A protein surface that mixes opposite charges with small nonpolar patches is awkward to bind. Its charged groups need new partners when they lose their water, while the patches between them call for a close fit. Such a site, formed by strands and neighbouring loops of a CIP111-like protein from Pentapetalae, was the target here for an antibody Fv. All structures and binding outcomes described below came from computation, not from measurement.

Target sequence: MASRASVELHTLIYFRNQPIDTEARIVKIRSNGFIVFVPKYGIEGPVYLTTRAEKGSGEWRVDEQQQKIIKMDNNSLSYSVLQAVRIHMEVVERQPNRPKLQLTLIT

Starting antibody: VH: QVQLQESGPGLVAPSQSLSITCTVSGFSLTSYIVNWVRQPPGKGLEWLGMISPYGSTSYNSALKSRLSISKDNSKSQVFLKMNSLHTDDTARYYCARIGHSALGYWGQGTTVTVSS VL: DIVLTQSPASLSASVGETVTITCRASGNIGNVLAWYQQKQGKSPQLLVYYASNLADGVPSRFSGSGSGTQYSLKINSLQPDDFGSYYCQHSYNYPYTFGGGTKLEIK

Folding the sequences together gives this model.
């Protein structure tokens, strides 16, 4: 418990005003994206494939047997567990004094 | 169709500030990193900086004290500002969007001349 | 910052020849290296991304290779339309940097 709180604070201080692009691996598929592991920093976190601003641009479905998420439009796009992706890591503060680490897929 | 187009002042005096606007279409600034690159006449390409979907920035190490990148997502515009201009800042300035972890889409560029 | 050393700085070759341009990085860039072609008075155009993948519409006579700190762009069966400048560039971490460029002239 104490080490988790210390790691989160240290992580936010390290990445504040220092965005980083890095490689990550998909470890779990979610209905709205996936969870990645970032080996360089030992960080795990969610990546979202849809945002509020992009709602309605195309739907994604989960194939649980193949462990992938698939876009439902005419030009299918998919992401699978164990797939390497590049992500952008940055600290965002959507609420005052509530910073968090945001992971964004680089497409 | 992804498009980027730069618009700048053309001629600027030394010690003044440069402001360039990149207007984009065919994609959302909330989803893609946009980069700025310049090229002095007869010379190579120089990366200036980037702005992320959520507004984080990173800059060329040698120029960062003079650079500022911002954007207006609702207007689909990215802005480059450079202060304290020198004649060495004469260049063609490009904005470019990330694609495949590379600069996949480029504007036509706008030429800025810094001269008395 | 990672420095990309590109060689040769200039190159003359005849139509039909095969040429190779090299790019050496001052540190490991994880294959996150791109090659661009720029014709006089035009914007750069992406040729190769992630070291070896051809961008859409790029003729198969172009190929990229390499890993770690050593990368190459090869142009087979050189055509008149291939003259211009070529740049390597990494997007491994910030800041991004370009190589110094190679000017390719057709004899």
């Amino acid at each position: 418990m104490a080490s988790r709180a210390s790691v989160e604070l240290h992580t936010l201080i390290y990445f504040r005003n220092q965005p980083i692009d890095t490689e990550a691996r998909i470890v779990k598929i979610r209905s709205n994206g996936f969870i990645v592991f970032v080996p360089k920093y030992g960080i795990e976190g969610p990546v979202y494939l849809t945002t509020r601003a992009e709602k309605g641009s195309g739907e994604w479905r989960v194939d649980e047997q193949q462990q992938k998420i698939i876009k439902m439009d005419n030009n299918s796009l998919s992401y699978s567990v164990l797939q390497a992706v590049r992500i952008h890591m940055e600290v965002v503060e959507r609420q005052p004094n509530r910073p968090k680490l945001q992971l964004t897929l680089i497409t | 169709q992804v498009q980027l187009q730069e618009s700048g002042p053309g001629l600027v005096a030394p010690s003044q500030s440069l402001s360039i606007t990149c207007t984009v279409s065919g994609f959302s600034l909330t989803s893609y990193i946009v980069n700025w690159v310049r090229q002095p006449p007869g010379k190579g390409l120089e990366w200036l900086g980037m702005i992320s979907p959520y507004g984080s920035t990173s800059y060329n190490s040698a120029l960062k004290s003079r650079l500022s990148i911002s954007k207006d997502n609702s207007k689909s515009q990215v802005f480059l500002k450079m202060n304290s201009l020198h004649t060495d800042d004469t260049a063609r300035y490009y904005c470019a969007r990330i694609g495949h972890s590379a600069l996949g889409y480029w504007g036509q560029g706008t030429t800025v001349t810094v001269s008395s | 910052d990672i420095v990309l050393t590109q060689s040769p700085a200039s190159l003359s070759a005849s139509v039909g020849e095969t040429v190779t341009i090299t790019c050496r990085a001052s540190g490991n860039i994880g294959n996150v290296l791109a090659w661009y072609q720029q014709k006089q008075g035009k914007s750069p155009q992406l040729l190769v991304y992630y070291a070896s993948n051809l961008a859409d519409g790029v003729p198969s006579r172009f190929s990229g290779s390499g890993s770690g700190t050593q990368y190459s762009l090869k142009i087979n069966s050189l055509q008149p339309d291939d003259f211009g400048s070529y740049y390597c560039q990494h997007s491994y971490n910030y800041p991004y940097t370009f190589g110094g460029g190679t000017k390719l002239e057709i004899k």

Residues are numbered sequentially along each chain, with H: marking the heavy chain, L: the light chain, and no prefix the target. In the starting model, heavy-chain serines hydrogen-bonded to Glu90, light-chain tyrosines to Asp21, and the CDR-L3 backbone to Arg86, while several side chains lay against His88. Each mutant was made from, and compared with, the best design so far, called the template.

## Mutant 1: H:Ser101

The first substitution was H:Ser101 to Asp, in CDR-H3, where the serine only grazed Arg86, Ile106 and Thr107. The mutant was far inferior by the score and was discarded. No reliable binding pose emerged. An acid near an arginine is chemically plausible, and the contacts did not explain why it fared so badly in this template.

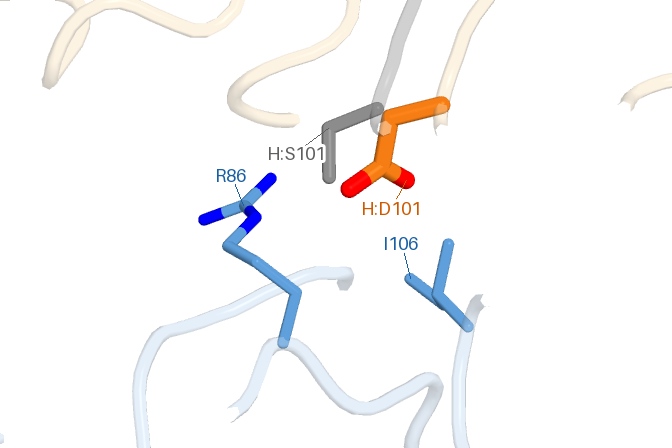
H:Ser101 to Asp beside Arg86 and Ile106, with the old side chain in gray, the new one in orange and target residues in blue. In every panel, a dashed line is a polar contact in that particular model; the text follows the consensus of the predictions, so the two can differ.

## Mutant 2: H:Ile33

H:Ile33 to Thr altered a CDR-H1 residue that rested against His88. The change was predicted to be strongly deleterious, and the complex could not be modelled with confidence. Threonine is branched like isoleucine but smaller and polar, so it probably made a poorer cover for the histidine ring.

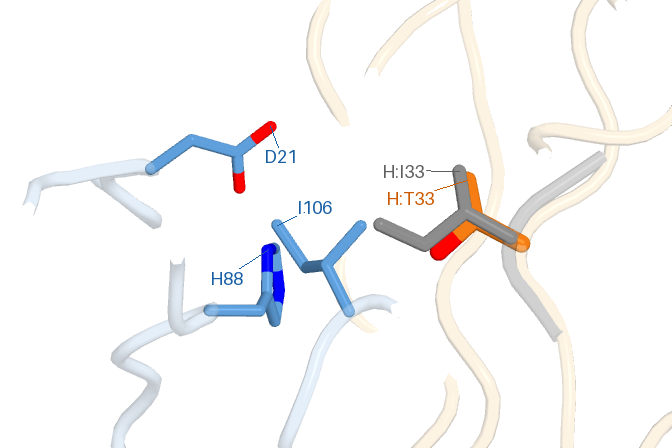
H:Ile33 to Thr, overlaid on the template's pose, with Asp21, His88 and Ile106.

## Mutant 3: H:Tyr54, H:Ser101 and L:Tyr94

This mutant combined H:Tyr54 to Trp, H:Ser101 to Lys and L:Tyr94 to Phe. H:Tyr54, in CDR-H2, lay across Glu90, Val92, Arg94 and Gln102, while H:Ser101 made only slight contact. L:Tyr94, in CDR-L3, packed against Pro19, Ile20, Asp21 and His88 and hydrogen-bonded to Asp21.

By the score, the combination fell far below the template, with no dependable pose. Phenylalanine lacks the hydroxyl that bonded to Asp21, and lysine would bring a positive charge near Arg86. Either, or the larger tryptophan, could have been responsible.

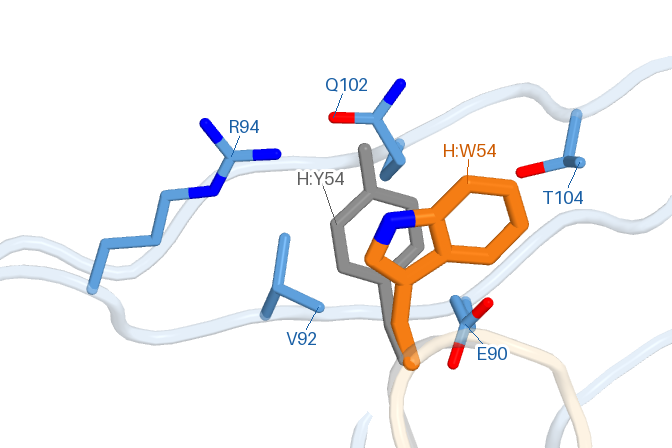
H:Tyr54 to Trp on the template's pose, among Glu90, Val92, Arg94, Gln102 and Thr104.

## Mutant 4: H:Ser56

H:Ser56 to His replaced a CDR-H2 serine that sat against Pro19 and Glu90 and hydrogen-bonded to the latter. A large loss of binding was predicted, and the antibody's placement became uncertain. Histidine can donate a hydrogen bond too, but its ring probably could not do so from a space suited to serine.

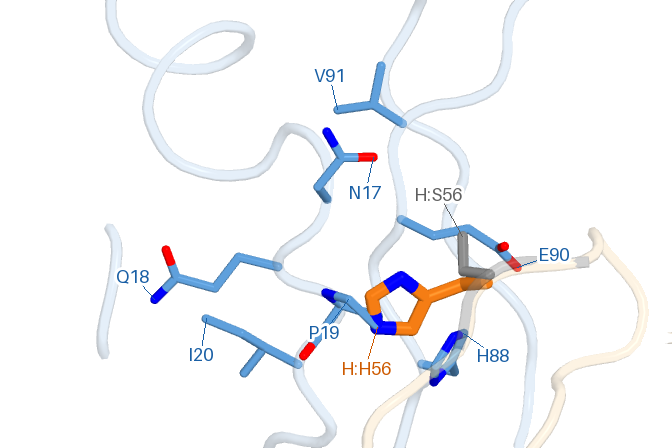
H:Ser56 to His, superimposed on the template's pose, near target residues including Pro19, His88 and Glu90.

## Mutant 5: H:Thr30, H:Ser52 and L:Tyr94

Next came H:Thr30 to His, H:Ser52 to Val and L:Tyr94 to Lys. H:Thr30 brushed Ala53, H:Ser52 touched His88 and hydrogen-bonded to Glu90, and L:Tyr94 covered the patch around Asp21. The result was much inferior by the score and gave no trustworthy pose. Valine may have crowded H:52, and lysine, although opposite in charge to Asp21, offered no flat ring for packing.

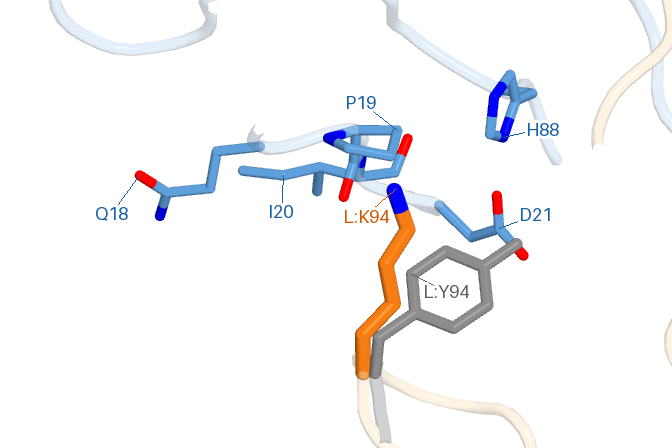
L:Tyr94 to Lys on the template's pose, with Gln18, Pro19, Ile20, Asp21 and His88.

## Mutant 6: H:Tyr54, H:Gly99 and H:Ser101

H:Tyr54 to Trp was paired with H:Gly99 to Ser and H:Ser101 to Asp. The tyrosine had broad contact around Val92, whereas both CDR-H3 residues lay only loosely against the target near Thr107. The set was predicted to be severely deleterious, leaving no credible complex. Since the aspartate alone had already cost this template heavily, little could be inferred about the other substitutions.

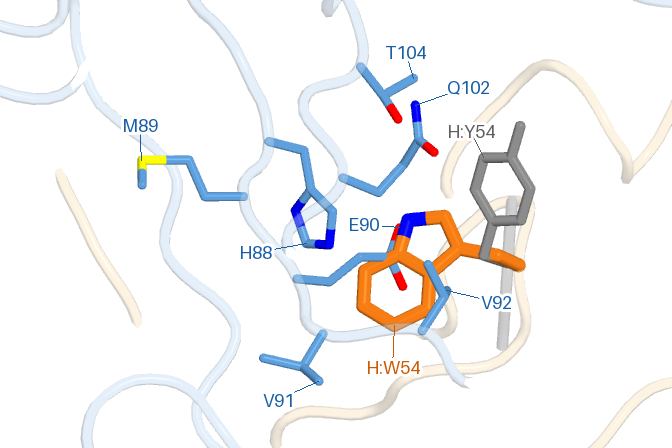
H:Tyr54 to Trp, placed on the template's pose, near target residues including Glu90, Val92 and Gln102.

## Mutant 7: H:Tyr54, L:Val32 and L:Tyr94

The substitutions were H:Tyr54 to Glu, L:Val32 to Trp and L:Tyr94 to Met. L:Val32, in CDR-L1, leaned on Arg86, and the tyrosines lay against Glu90 and Asp21, respectively. The template proved far superior by the score, and the mutant found no convincing pose. Both aromatic contacts were removed at once, and the glutamate may also have been repelled by Glu90.

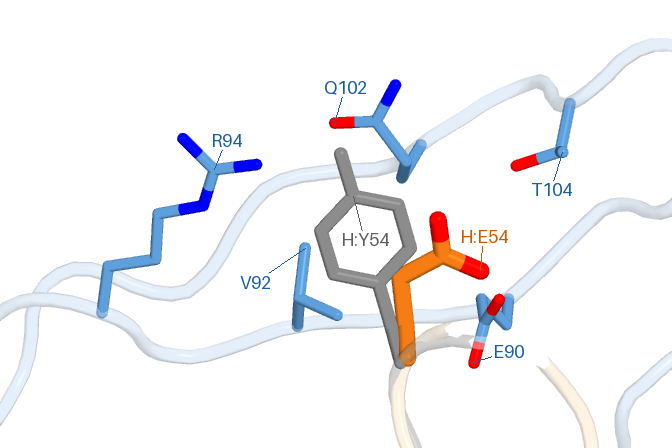
H:Tyr54 to Glu on the template's pose, with Glu90, Val92, Arg94, Gln102 and Thr104.

## Mutant 8: H:Thr30, H:Tyr54 and L:Tyr96

Here H:Thr30 to Ser and H:Tyr54 to Arg joined L:Tyr96 to Phe. The threonine skimmed Ala53, H:Tyr54 packed around Val92, and L:Tyr96, in CDR-L3, hydrogen-bonded to Asp21. The prediction was strongly deleterious, with the pose unresolved. Arginine might pair with Glu90 but would also approach Arg94, and L:96 lost its hydroxyl; the effects could not be separated.

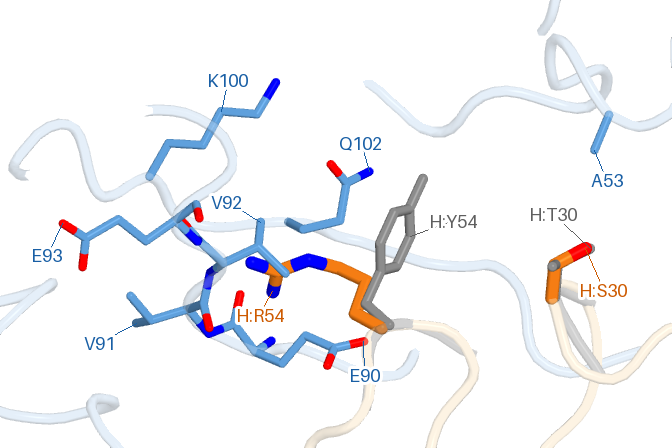
H:Tyr54 to Arg and H:Thr30 to Ser, overlaid on the template's pose, near target residues including Ala53, Glu90 and Val92.

## Mutant 9: H:Ser31

H:Ser31 to Leu changed a CDR-H1 residue in marginal contact with Glu54. This mutant was far superior by the score and became the template.

The leucine packed against Tyr48, Leu49, Thr50 and Thr51, probably burying surface that serine could not reach. The rest of the interface also shifted. H:Pro53 met Thr104, H:Ile98 met Ile106, and H:Ser56 gained a hydrogen bond to His88. Meanwhile, H:Met50 loosened from Pro19, and backbone hydrogen bonds from H:His100 to Thr107 and L:Ser91 to Arg86 disappeared. The predicted benefit may therefore have come partly from a reseating of the antibody.

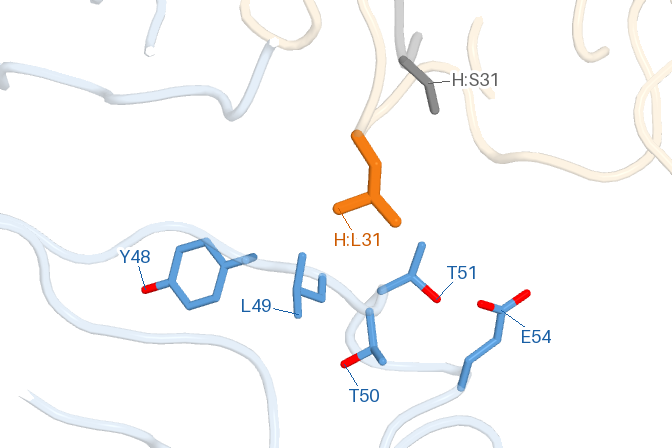
H:Ser31 to Leu with Tyr48, Leu49, Thr50, Thr51 and Glu54.

## Mutant 10: H:Ile33, H:Met50 and H:Ser52

The leucine-bearing template received H:Ile33 to His, H:Met50 to Val and H:Ser52 to Gln. The isoleucine now touched both His88 and Ile106, the methionine grazed His88, and the serine bonded to Glu90. These changes were predicted to be highly deleterious, and no firm pose was obtained. Larger polar groups at H:33 and H:52 may have spoiled the fit around His88.

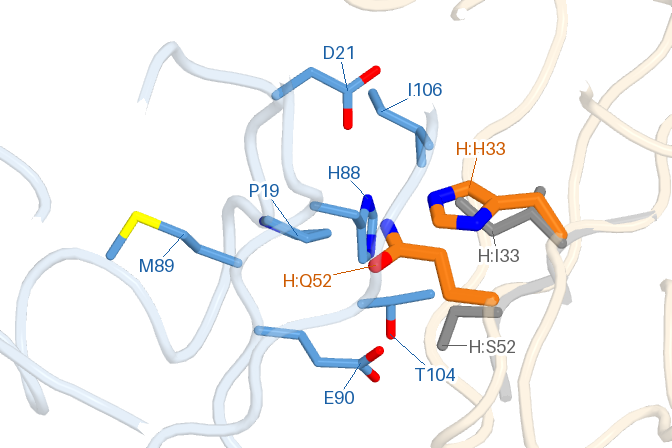
H:Ile33 to His and H:Ser52 to Gln on the template's pose, near target residues including His88, Glu90 and Ile106.

## Mutant 11: H:Ser58, H:Gly99 and L:Tyr94

This mutant carried H:Ser58 to Lys, H:Gly99 to Trp and L:Tyr94 to Leu. H:Ser58 lightly touched Pro19, and H:Gly99 brushed Ile106 and Thr107, while L:Tyr94 both packed against and hydrogen-bonded to Asp21 and His88. It was greatly inferior by the score, without a reliable complex. Leucine could not make the tyrosine's side-chain hydrogen bonds, and tryptophan may have been too large for a glycine's place.

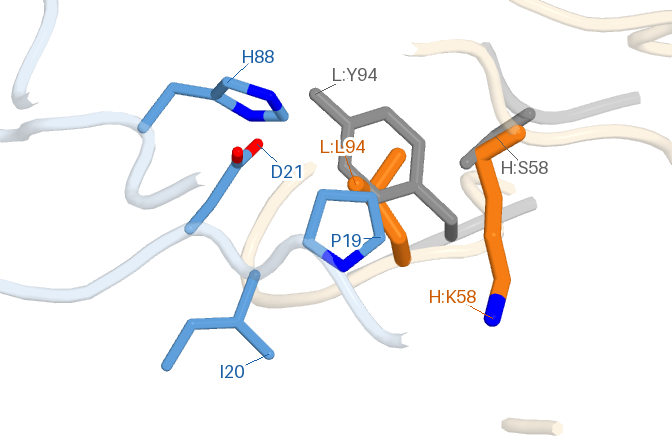
L:Tyr94 to Leu and H:Ser58 to Lys with Pro19, Ile20, Asp21 and His88.

## Mutant 12: H:Ser52, L:Tyr92 and L:Tyr96

H:Ser52 to Lys, L:Tyr92 to Glu and L:Tyr96 to Ser altered residues hydrogen-bonded to Glu90, Arg86 and Asp21, respectively. A strongly deleterious effect was predicted, and the pose was left in doubt. The new charges looked complementary, but lysine may not have fitted, and L:Tyr92 had bonded through its backbone, so an acid there promised no gain. Serine was probably too short to reach Asp21.

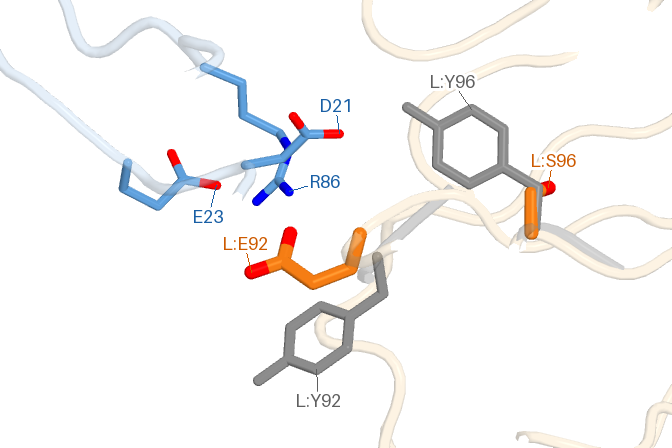
L:Tyr92 to Glu and L:Tyr96 to Ser, superimposed on the template's pose, with Asp21, Glu23 and Arg86.

## Mutant 13: H:Thr30, H:Ser58 and H:Gly99

H:Thr30 to Val, H:Ser58 to Leu and H:Gly99 to Gln all affected lightly engaged residues, lying near Thr51, Pro19, and Ile106 and Thr107, respectively. The mutant ranked far below the template by the score, with no dependable pose. Such faint contacts did not explain the loss, though replacing glycine may have restricted the shape of CDR-H3.

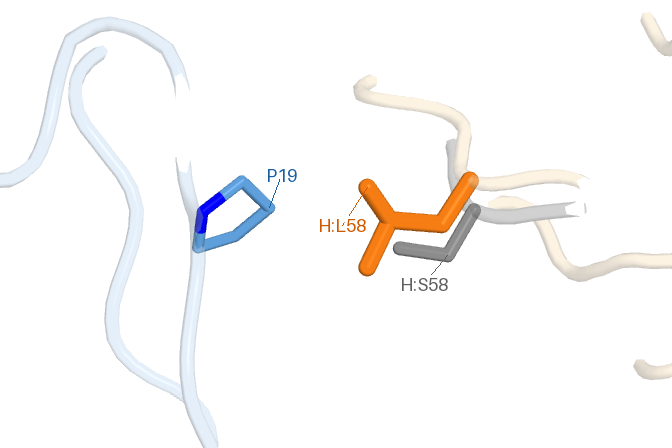
H:Ser58 to Leu on the template's pose, beside Pro19.

## Mutant 14: H:Leu31, H:Ser52 and H:Ser101

The substitutions were H:Leu31 to Gly, H:Ser52 to Gly and H:Ser101 to Asp. The leucine packed against the stretch from Tyr48 to Thr51, H:Ser52 bonded to Glu90, and H:Ser101 shared a backbone hydrogen bond with Ile106. Together they were predicted to be beneficial, and the mutant became the template.

H:Asp101 formed a salt bridge with Arg86 and packed against it and Ile106. The glycines made only faint contact, H:Gly31 with Thr104 and H:Gly52 with His88 and Glu90. Elsewhere, H:Ser28 met Ala53, the backbone of H:Tyr54 bonded to Glu90, and H:His100 regained its bond to Thr107. H:Ile33 and H:Ile98 lost their packing with Ile106, and H:Ser56 its bond to His88.

The same aspartate had been deleterious by prediction in the starting design. Perhaps the glycines let the loops settle where it could pair with Arg86, but no substitution could be credited alone.

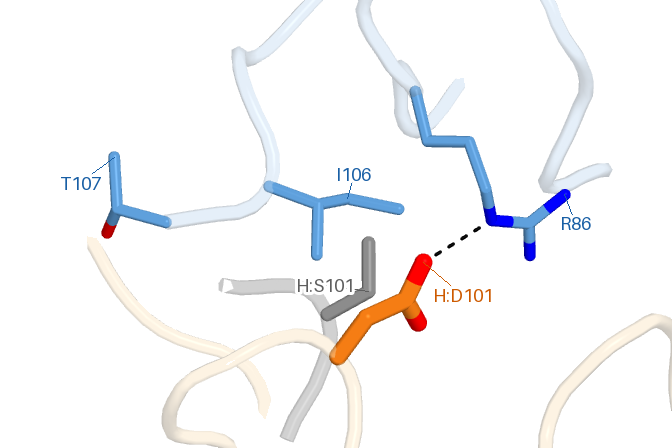
H:Ser101 to Asp with Arg86, Ile106 and Thr107.

## Mutant 15: L:Tyr96

L:Tyr96 to Phe was tested alone in the new template, where the tyrosine only just reached Asp21. It was far inferior by the score and yielded no credible pose. That slight contact did not account for so large an effect. The hydroxyl, the only group removed, may have helped to keep a polar environment beside Asp21.

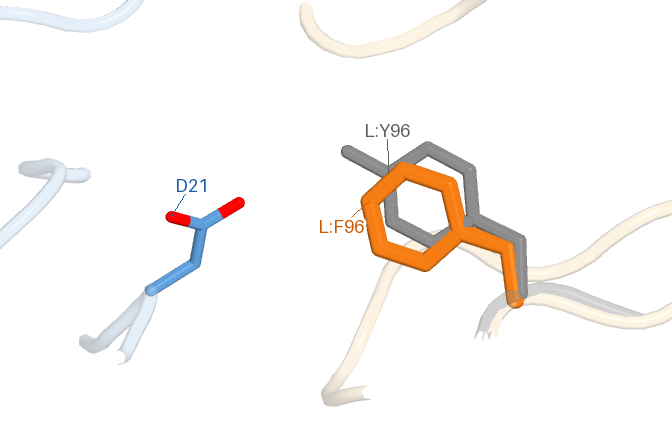
L:Tyr96 to Phe, overlaid on the template's pose, beside Asp21.

## Mutant 16: H:Met50

H:Met50 to His replaced a CDR-H2 side chain in light contact with Pro19 and His88. The substitution was predicted to be very deleterious, and the complex was no longer well defined. The contacts gave little explanation, although a rigid polar ring may have fitted worse than a flexible nonpolar chain.

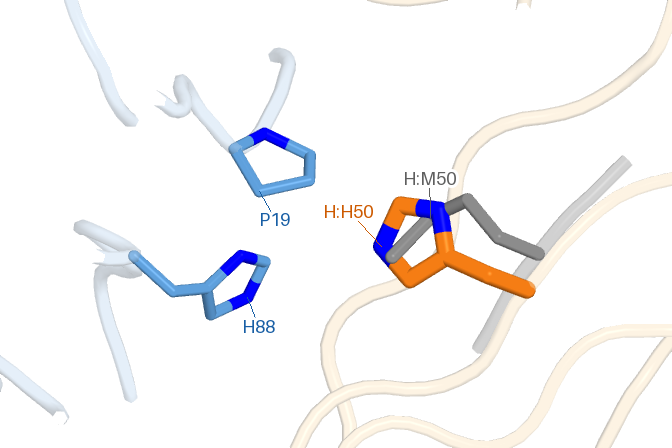
H:Met50 to His with Pro19 and His88.

## Mutant 17: H:Ile33, H:Met50 and L:Tyr92

H:Ile33 to Tyr and H:Met50 to Tyr were combined with L:Tyr92 to Asp. The isoleucine rested on His88, the methionine grazed it and Pro19, and the backbone of L:Tyr92 bonded to Arg86. The template remained far superior by the score, and the mutant could not be placed reliably. The added rings may have crowded His88, though the aspartate could also have contributed.

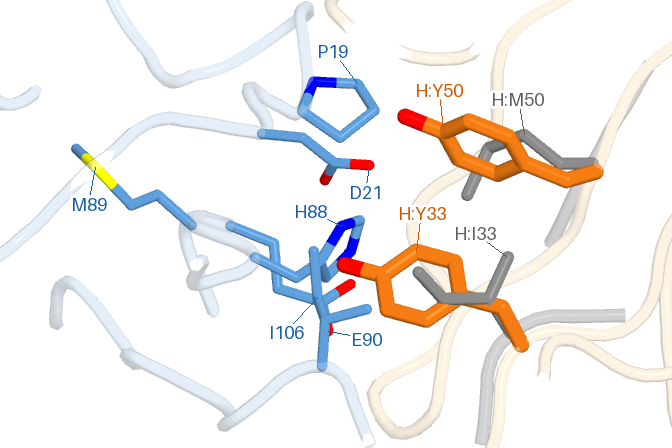
H:Ile33 to Tyr and H:Met50 to Tyr on the template's pose, near target residues including Pro19, His88 and Glu90.

## The resulting design

Mutant 14 was the best overall, far superior to the start by the score and with a confidently modelled interface. Its net substitutions were H:Ser31 to Gly, H:Ser52 to Gly and H:Ser101 to Asp.

Final antibody: VH: QVQLQESGPGLVAPSQSLSITCTVSGFSLTGYIVNWVRQPPGKGLEWLGMIGPYGSTSYNSALKSRLSISKDNSKSQVFLKMNSLHTDDTARYYCARIGHDALGYWGQGTTVTVSS VL: DIVLTQSPASLSASVGETVTITCRASGNIGNVLAWYQQKQGKSPQLLVYYASNLADGVPSRFSGSGSGTQYSLKINSLQPDDFGSYYCQHSYNYPYTFGGGTKLEIK

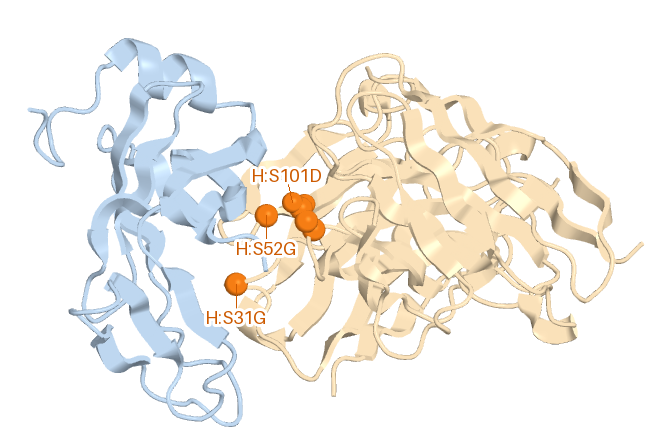
The whole final complex, with the target in pale blue, the antibody in pale orange and side chains that differ from the start as orange spheres.

## What the predictions favored

The predictions favored a close fit along the strand bearing Arg86, His88 and Glu90. Arg86 was held by L:Val32, the backbones of L:Ser91 and L:Tyr92, and an acid at H:101, which appeared in an improved design only alongside glycines at H:31 and H:52. His88 suited the compact nonpolar side chains of H:Ile33 and H:Pro53. Glu90 suited hydrogen bonds from H:Ser56 and the CDR-H2 backbone, with serine or glycine at H:52.

On the flanks, the best model kept tyrosine at H:54 over Val92 and Gln102, and at L:94, where it packed against Pro19 and bonded to Asp21 and His88. H:Tyr32 bonded to Glu54, and the H:His100 backbone to Thr107. At H:31, leucine was a predicted improvement on serine, but its contacts were dispensable.

The predictions argued against larger side chains at H:52 and H:56, polar ones at H:33, and replacing H:Met50 or L:Tyr96 despite their slight contacts. Every mutant that changed H:Tyr54, L:Tyr94 or H:Gly99 also scored poorly, though none changed them singly. A complementary charge nearby was not enough; it seemed to help only when the surrounding loops could position it.